Editing a nanobody against a mouse UPAR/Ly6 domain

The target was the UPAR/Ly6 domain of mouse phospholipase A2 inhibitor and Ly6/PLAUR domain-containing protein: LTCEVCKGSGHTCSGKMKTCEDGKDACVVLVSESSTKGRKSVNTFKACMKYKDCYSGFVSTTMTPSDYMVSNAHCCQSDGCNSGSVPPPLN

The starting binder was a nanobody: QLQLVESGGGLVQAGGSMRLSCAASGFKKNWVMGWHRQAPGKQRELVAKIFMFIAMDDDSVKGRFTISRDNTKNTVYLQMNSLKVEDTAVYYCAAATIHGGKGPYYWGQGTQVTVSS

The two are predicted to dock like this:
Amino acid sequence: LTCEVCKGSGHTCSGKMKTCEDGKDACVVLVSESSTKGRKSVNTFKACMKYKDCYSGFVSTTMTPSDYMVSNAHCCQSDGCNSGSVPPPLN
Amino acid sequence: QLQLVESGGGLVQAGGSMRLSCAASGFKKNWVMGWHRQAPGKQRELVAKIFMFIAMDDDSVKGRFTISRDNTKNTVYLQMNSLKVEDTAVYYCAAATIHGGKGPYYWGQGTQVTVSS
């Protein structure tokens, strides 16, 4: 399995296609807005991972009013399937 | 009901390292796990959090602490390096679950970390 691998600031990133290590049978693309002590960041991640550990969909959690995470992710199992983007998390 | 139990705390010299563990009775891949700390006379503050493979730390511990998770063991770890006296606190494991955009918070009982000079 080959996946795009990158981390970028904002709602997209581009990187090289990498052959996944043994045991990593999925590609993921994830866009996350996170706040820690009120400091916000938005990042996009693309990687290989285990499919059983990969969650597709929106996640919205609030640990405190200044500490939260919202994300959207797509998990897939074909070569290069994570090379696109996902919609940004809803705010 | 989810239960979180911290271990690995204790006394350590400044500049040293320590690894905390948080054993969960079970957690889901779409939960956000985190470590918080509360120093004497201070409010509890987030130290690090992890979602799937994405780990984030607070600026006060940036580059010194690493959060990780092992879903097969239902365990979250905090590797603490280059410890400072200011890191002295009770450390709590926390979980935030999904339910319509907000989830209940689950806390462990805490483990004491004391950094001596």

All structures and changes in binding here were computed, not measured. Numbering runs sequentially along each chain, not by an antibody scheme.

The site lay mostly on the target's strands, where Val28, Leu30, Phe45, Ala47, Met49 and Met69 offered a hydrophobic surface to the binder's CDR2 loop. CDR1 met target residues Lys52 to Tyr55, and CDR3 met Val59 to Met63. Each design was made from, and compared with, the best so far, called the reference.

Design 1 changed binder asparagine 30, which rested against target Tyr55, to tyrosine. After this edit, the binder was predicted to hold the target more loosely than the reference did. The ring still met Tyr55, but binder Lys29 lost target Cys54 and Tyr55, suggesting a disturbed loop.

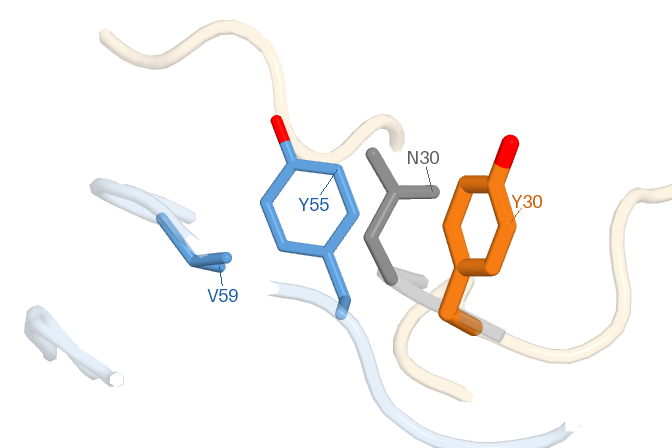
Asparagine 30 (gray, old) to tyrosine (orange, new), with target Tyr55 and Val59 (blue). The close-ups each come from a single predicted structure, whose polar contacts are dashed; only those that persist from model to model count as bonds in the text.

Design 2 changed alanine 55, which had no steady target contact, to proline. What this produced was tighter predicted binding, and it became the reference. Proline made no steady contact either, but binder Lys49 and Met56 gained hydrogen bonds to target Thr36 and Ser34, respectively. Its ring may have fixed CDR2 in a useful shape.

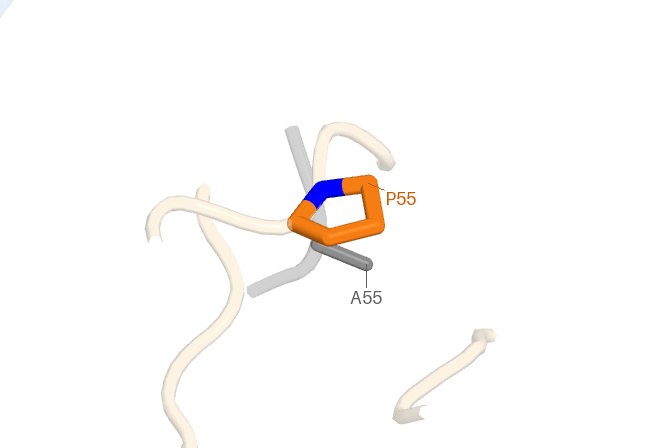
Alanine 55 to proline, with no target residue close enough to draw.

Design 3 changed asparagine 30, still against target Tyr55, to threonine. With this edit, the binder was expected to bind worse. Threonine found no lasting partner, the pose shifted, and binder Lys29 again lost target Cys54.

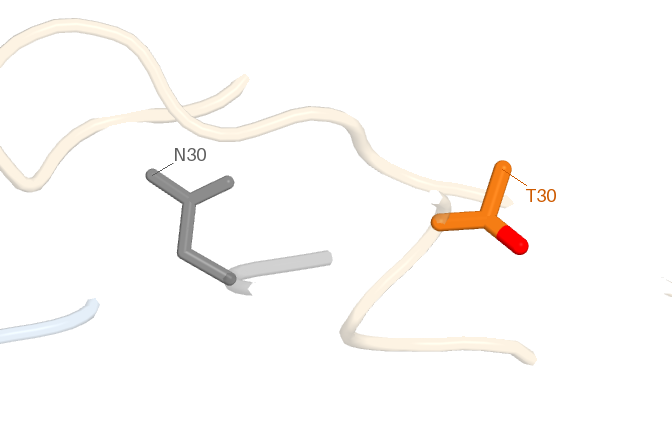
Asparagine 30 to threonine, with the old binder laid onto the new pose.

Design 4 combined lysine 29 to serine, isoleucine 54 to methionine and isoleucine 98 to proline. The lysine had lain along target Asp53 to Tyr55, Ile54 against Phe45, and Ile98 loosely near Val59. The predicted effect was neutral, so the reference stayed. Serine hydrogen-bonded to the target's Asp53 backbone and methionine added Leu30, perhaps offsetting packing lost at target Met63.

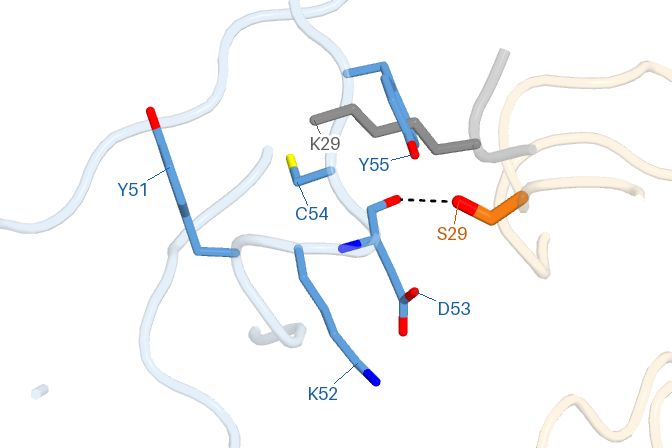
Lysine 29 to serine, with target Tyr51 through Tyr55.

Design 5 changed asparagine 30, the neighbor of target Tyr55, to valine. Afterward, the modelled binder held on more loosely than the reference. Valine made no steady contact, and binder Lys29 lost target Cys54 once more. Asparagine may support a backbone shape that positions Lys29.

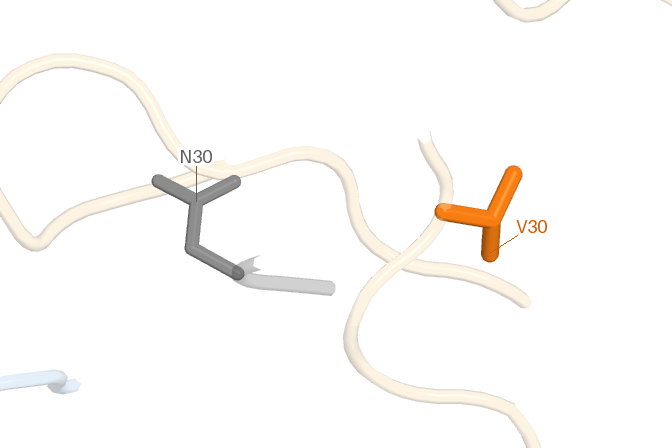
Asparagine 30 to valine, with the old binder overlaid on the new pose.

Design 6 combined lysine 29 to glycine, asparagine 30 to isoleucine and isoleucine 98 to proline. The first two had touched target Tyr55, while Ile98 grazed Val59. The result was far weaker predicted binding. Proline settled against target Tyr55 and Val59, but the new CDR1 residues only brushed Tyr55 and the pose shifted. No single edit could be blamed.

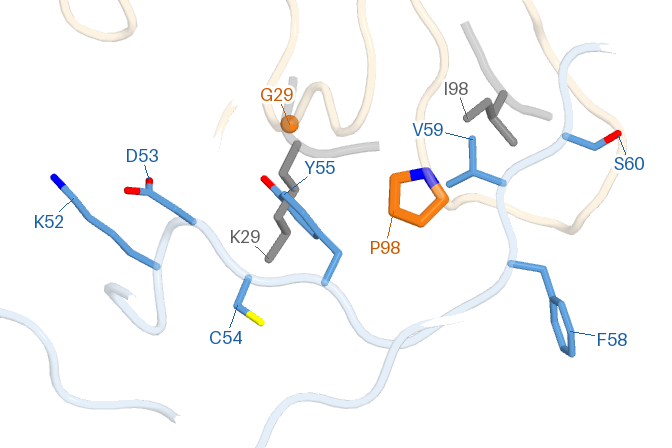
Lysine 29 to glycine and isoleucine 98 to proline, with target Lys52 through Tyr55 and Phe58 through Ser60.

Design 7 combined isoleucine 54 to phenylalanine, isoleucine 98 to leucine and glycine 101 to glutamine. Ile54 had touched target Phe45, and the others had skimmed the strand around Ser60. With these edits, the binder was expected to bind better, and all were carried forward. Phenylalanine spanned target Val28, Leu30, Phe45 and Ala47, while the other new residues hardly engaged. Fuller hydrophobic packing was the likeliest reason, though no design isolated it.

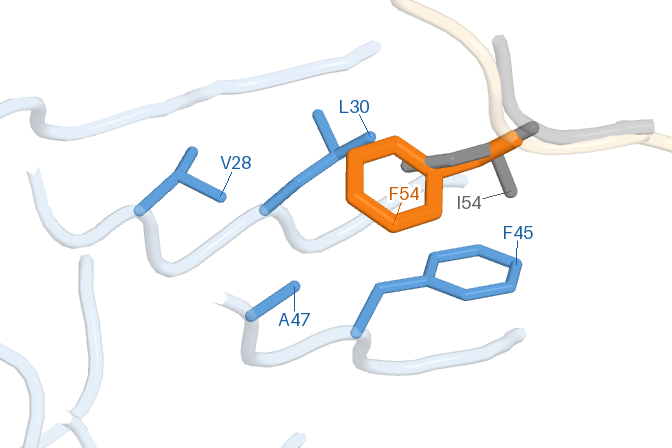
Isoleucine 54 to phenylalanine, with target Val28, Leu30, Phe45 and Ala47.

Design 8 changed methionine 52, nestled against target Met49, Cys54 and Tyr55, to valine. The predicted effect was strongly unfavorable. The binder could not be placed reliably, leaving no contacts to interpret. Plausibly, short, branched valine lacked methionine's reach.

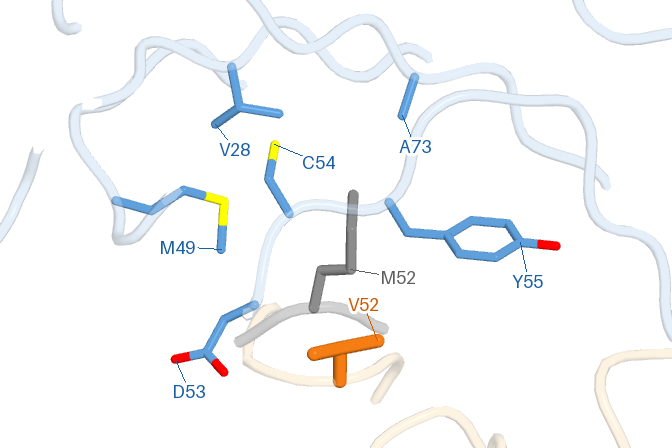
Methionine 52 to valine, with target residues including Met49, Cys54 and Tyr55.

Design 9 changed methionine 56, which contacted target Ser32, Phe45 and Met69, to threonine. After the edit, the computed hold was looser than the reference's. Threonine kept Ser32 and Met69 but lost Phe45 and a backbone hydrogen bond to target Ser34, probably being too short to span this surface.

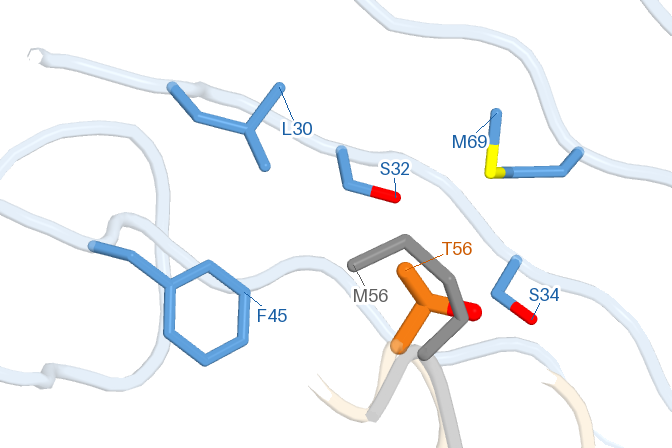
Methionine 56 to threonine, with target Leu30, Ser32, Ser34, Phe45 and Met69.

Design 10 changed histidine 99, paired backbone to backbone with target Ser60, to arginine. This produced essentially unaltered predicted binding and was not kept. Arginine only grazed Ser60, so that pairing was perhaps dispensable.

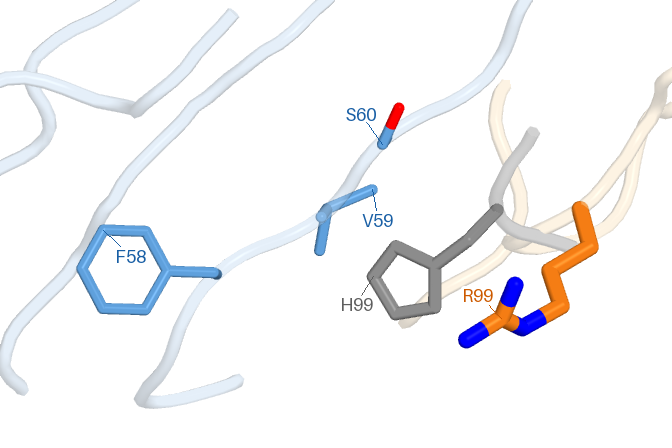
Histidine 99 to arginine, with target Phe58, Val59 and Ser60.

Design 11 changed glycine 100, in faint contact with target Ser60, to serine. So edited, the binder was expected to bind about equally well, and the reference stood. Serine formed backbone hydrogen bonds with target Ser60 and Thr62, but binder Lys49 lost target Tyr68 and Met69, possibly cancelling the gain.

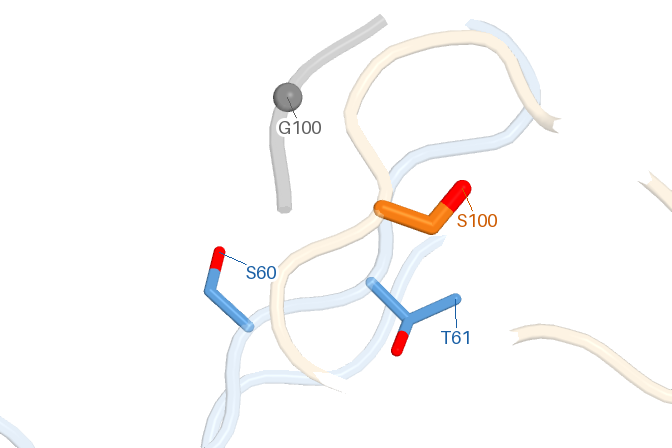
Glycine 100 to serine, with target Ser60 and Thr61 and the old binder laid onto the new pose.

Design 12 changed lysine 49 to tyrosine. The lysine had hydrogen-bonded to target Ser34 and Thr36 and to the backbones of Ser35 and Tyr68. The computed effect on binding was highly unfavorable. Tyrosine bonded to target Ser32 instead, and the pose moved. A bulky ring presumably could not replace a flexible amine among those oxygen atoms.

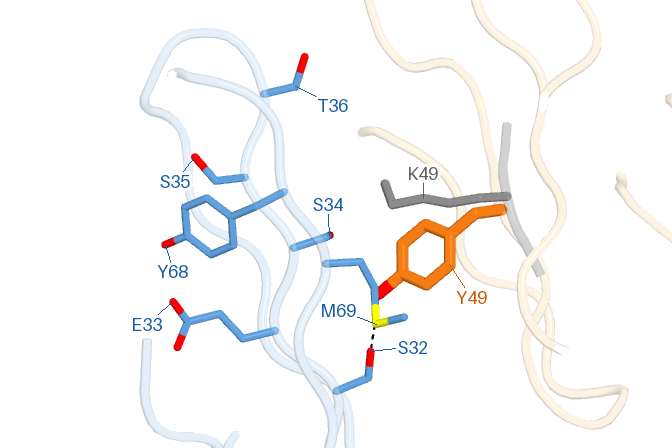
Lysine 49 to tyrosine, with target Ser32 through Thr36, Tyr68 and Met69.

Design 13 combined lysine 29 to histidine, methionine 52 to phenylalanine and histidine 99 to tyrosine. The first two had shared target Cys54 and Tyr55, and His99 had met Ser60. After these edits, the predicted hold was far looser than the reference's. No trustworthy pose emerged. A poor fit at binder position 52 would echo design 8, but the edits could not be separated.

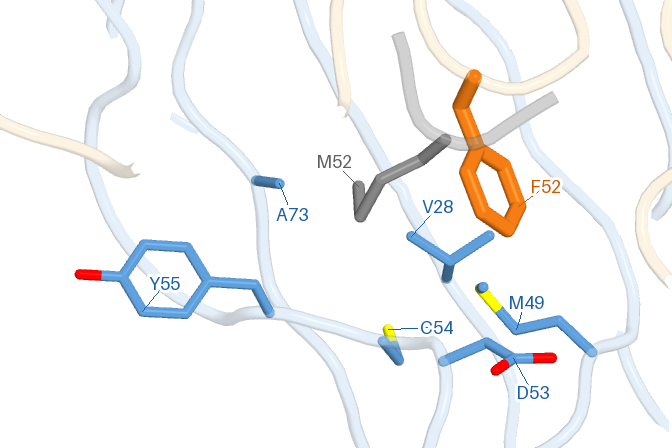
Methionine 52 to phenylalanine, with target residues including Met49, Cys54 and Tyr55.

Design 14 changed histidine 99, the partner of target Ser60, to isoleucine. What this produced was roughly unchanged modelled binding, and histidine stayed. Isoleucine only skimmed target Tyr55 and Phe58 to Ser60, again suggesting a tolerant position.

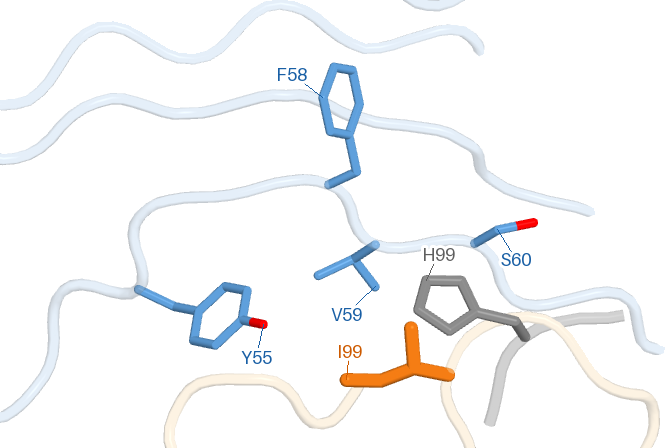
Histidine 99 to isoleucine, with target Tyr55, Phe58, Val59 and Ser60.

Design 15 combined lysine 29 to glycine, phenylalanine 53 to leucine and aspartate 57 to tyrosine. On the target, the lysine had touched Asp53 to Tyr55, the phenylalanine Met49 and Asp53, and the aspartate Ser34 and Thr36. With these edits, the binder was expected to bind far worse. Leucine kept Met49, but glycine and tyrosine had no stable partners. Lost hydrogen bonds at both positions may have contributed.

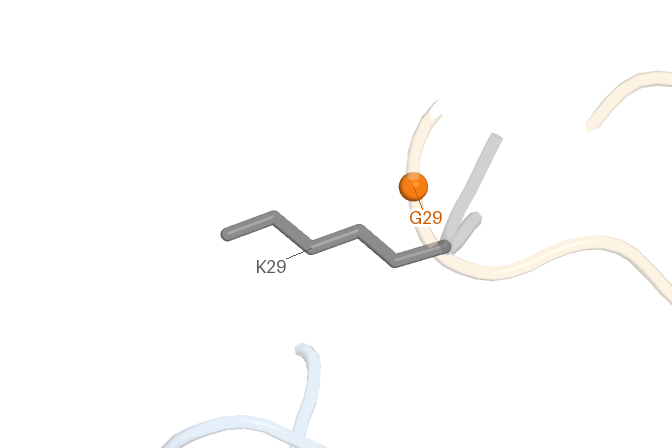
Lysine 29 to glycine, with the old binder overlaid on the new pose.

Design 16 changed tyrosine 105, by then without steady target contact, to methionine. The predicted effect was slightly favorable, making this the reference. Methionine lay against target Met63, where a flexible, nonpolar chain probably fitted more easily.

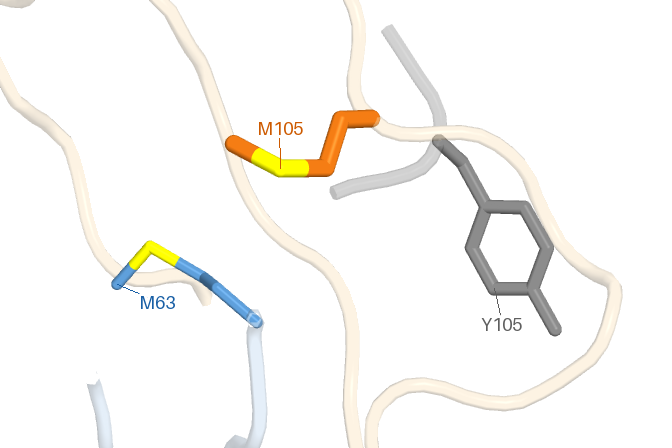
Tyrosine 105 to methionine, with target Met63.

Design 17 changed alanine 96, which touched target Met63, to leucine. Afterward, the modelled binder held on about as tightly as the reference, which stayed. Leucine added target Thr61, but binder Leu46 lost Met63, so the extra bulk may merely have traded contacts.

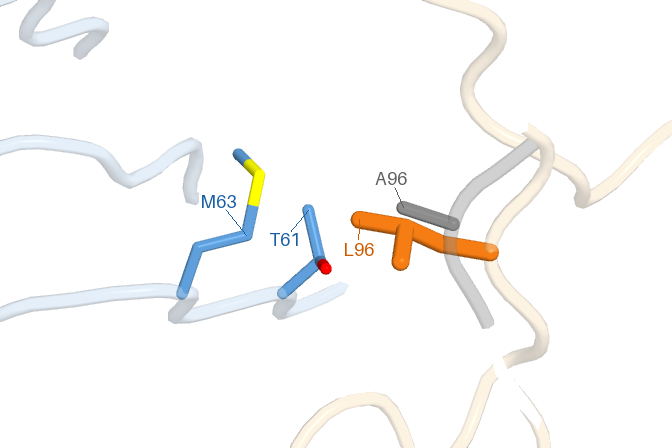
Alanine 96 to leucine, with target Thr61 and Met63.

Design 18 combined lysine 29 to glycine, asparagine 30 to isoleucine and phenylalanine 54 to methionine. The CDR1 pair had held target Lys52 to Tyr55, and the ring had covered the Phe45 patch. This produced far weaker predicted binding. The binder adopted a different pose, with methionine against target Cys6 and Phe45 and the CDR1 pair nearly detached, perhaps because separate anchors were altered at once.

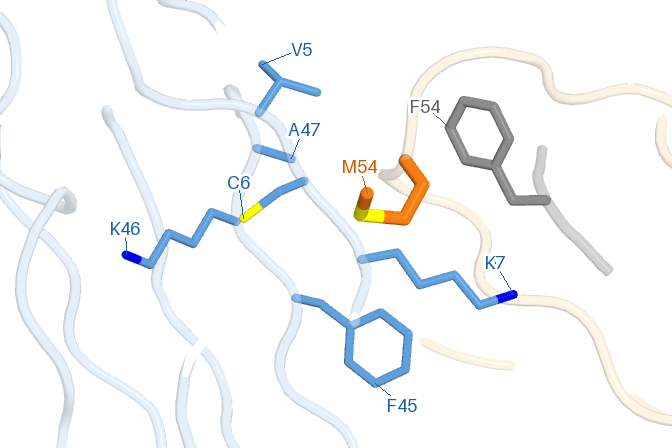
Phenylalanine 54 to methionine, with target Val5 through Lys7 and Phe45 through Ala47, and the old binder laid onto the new pose.

The best overall was design 16, predicted to bind far better than the start. It carried isoleucine 54 to phenylalanine, alanine 55 to proline, isoleucine 98 to leucine, glycine 101 to glutamine and tyrosine 105 to methionine: QLQLVESGGGLVQAGGSMRLSCAASGFKKNWVMGWHRQAPGKQRELVAKIFMFFPMDDDSVKGRFTISRDNTKNTVYLQMNSLKVEDTAVYYCAAATLHGQKGPMYWGQGTQVTVSS

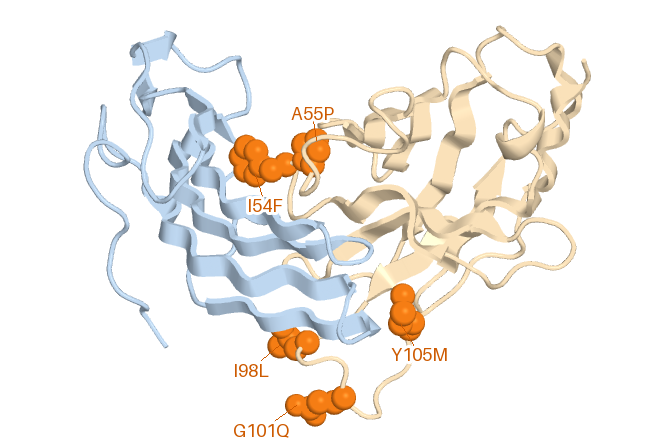
The final complex, with the target pale blue, the binder pale orange and side chains differing from the start as orange spheres.

The predictions favored an interface carried by CDR2, with long, flexible methionines at binder positions 52 and 56, proline at 55, and probably an aromatic ring at 54 over target Val28, Leu30, Phe45 and Ala47. Beside this hydrophobic center, they favored binder Lys49 donating hydrogen bonds around target Ser34 to Thr36, and binder Asn30 against target Tyr55. In CDR3, methionine at 105 helped slightly, while edits at 96, 99 and 100 made little difference.

They disfavored short, branched side chains at binder positions 52 and 56, tyrosine at 49, and every tested replacement of Asn30. Glycine at 29 also looked worth avoiding, although it was only tried alongside other edits.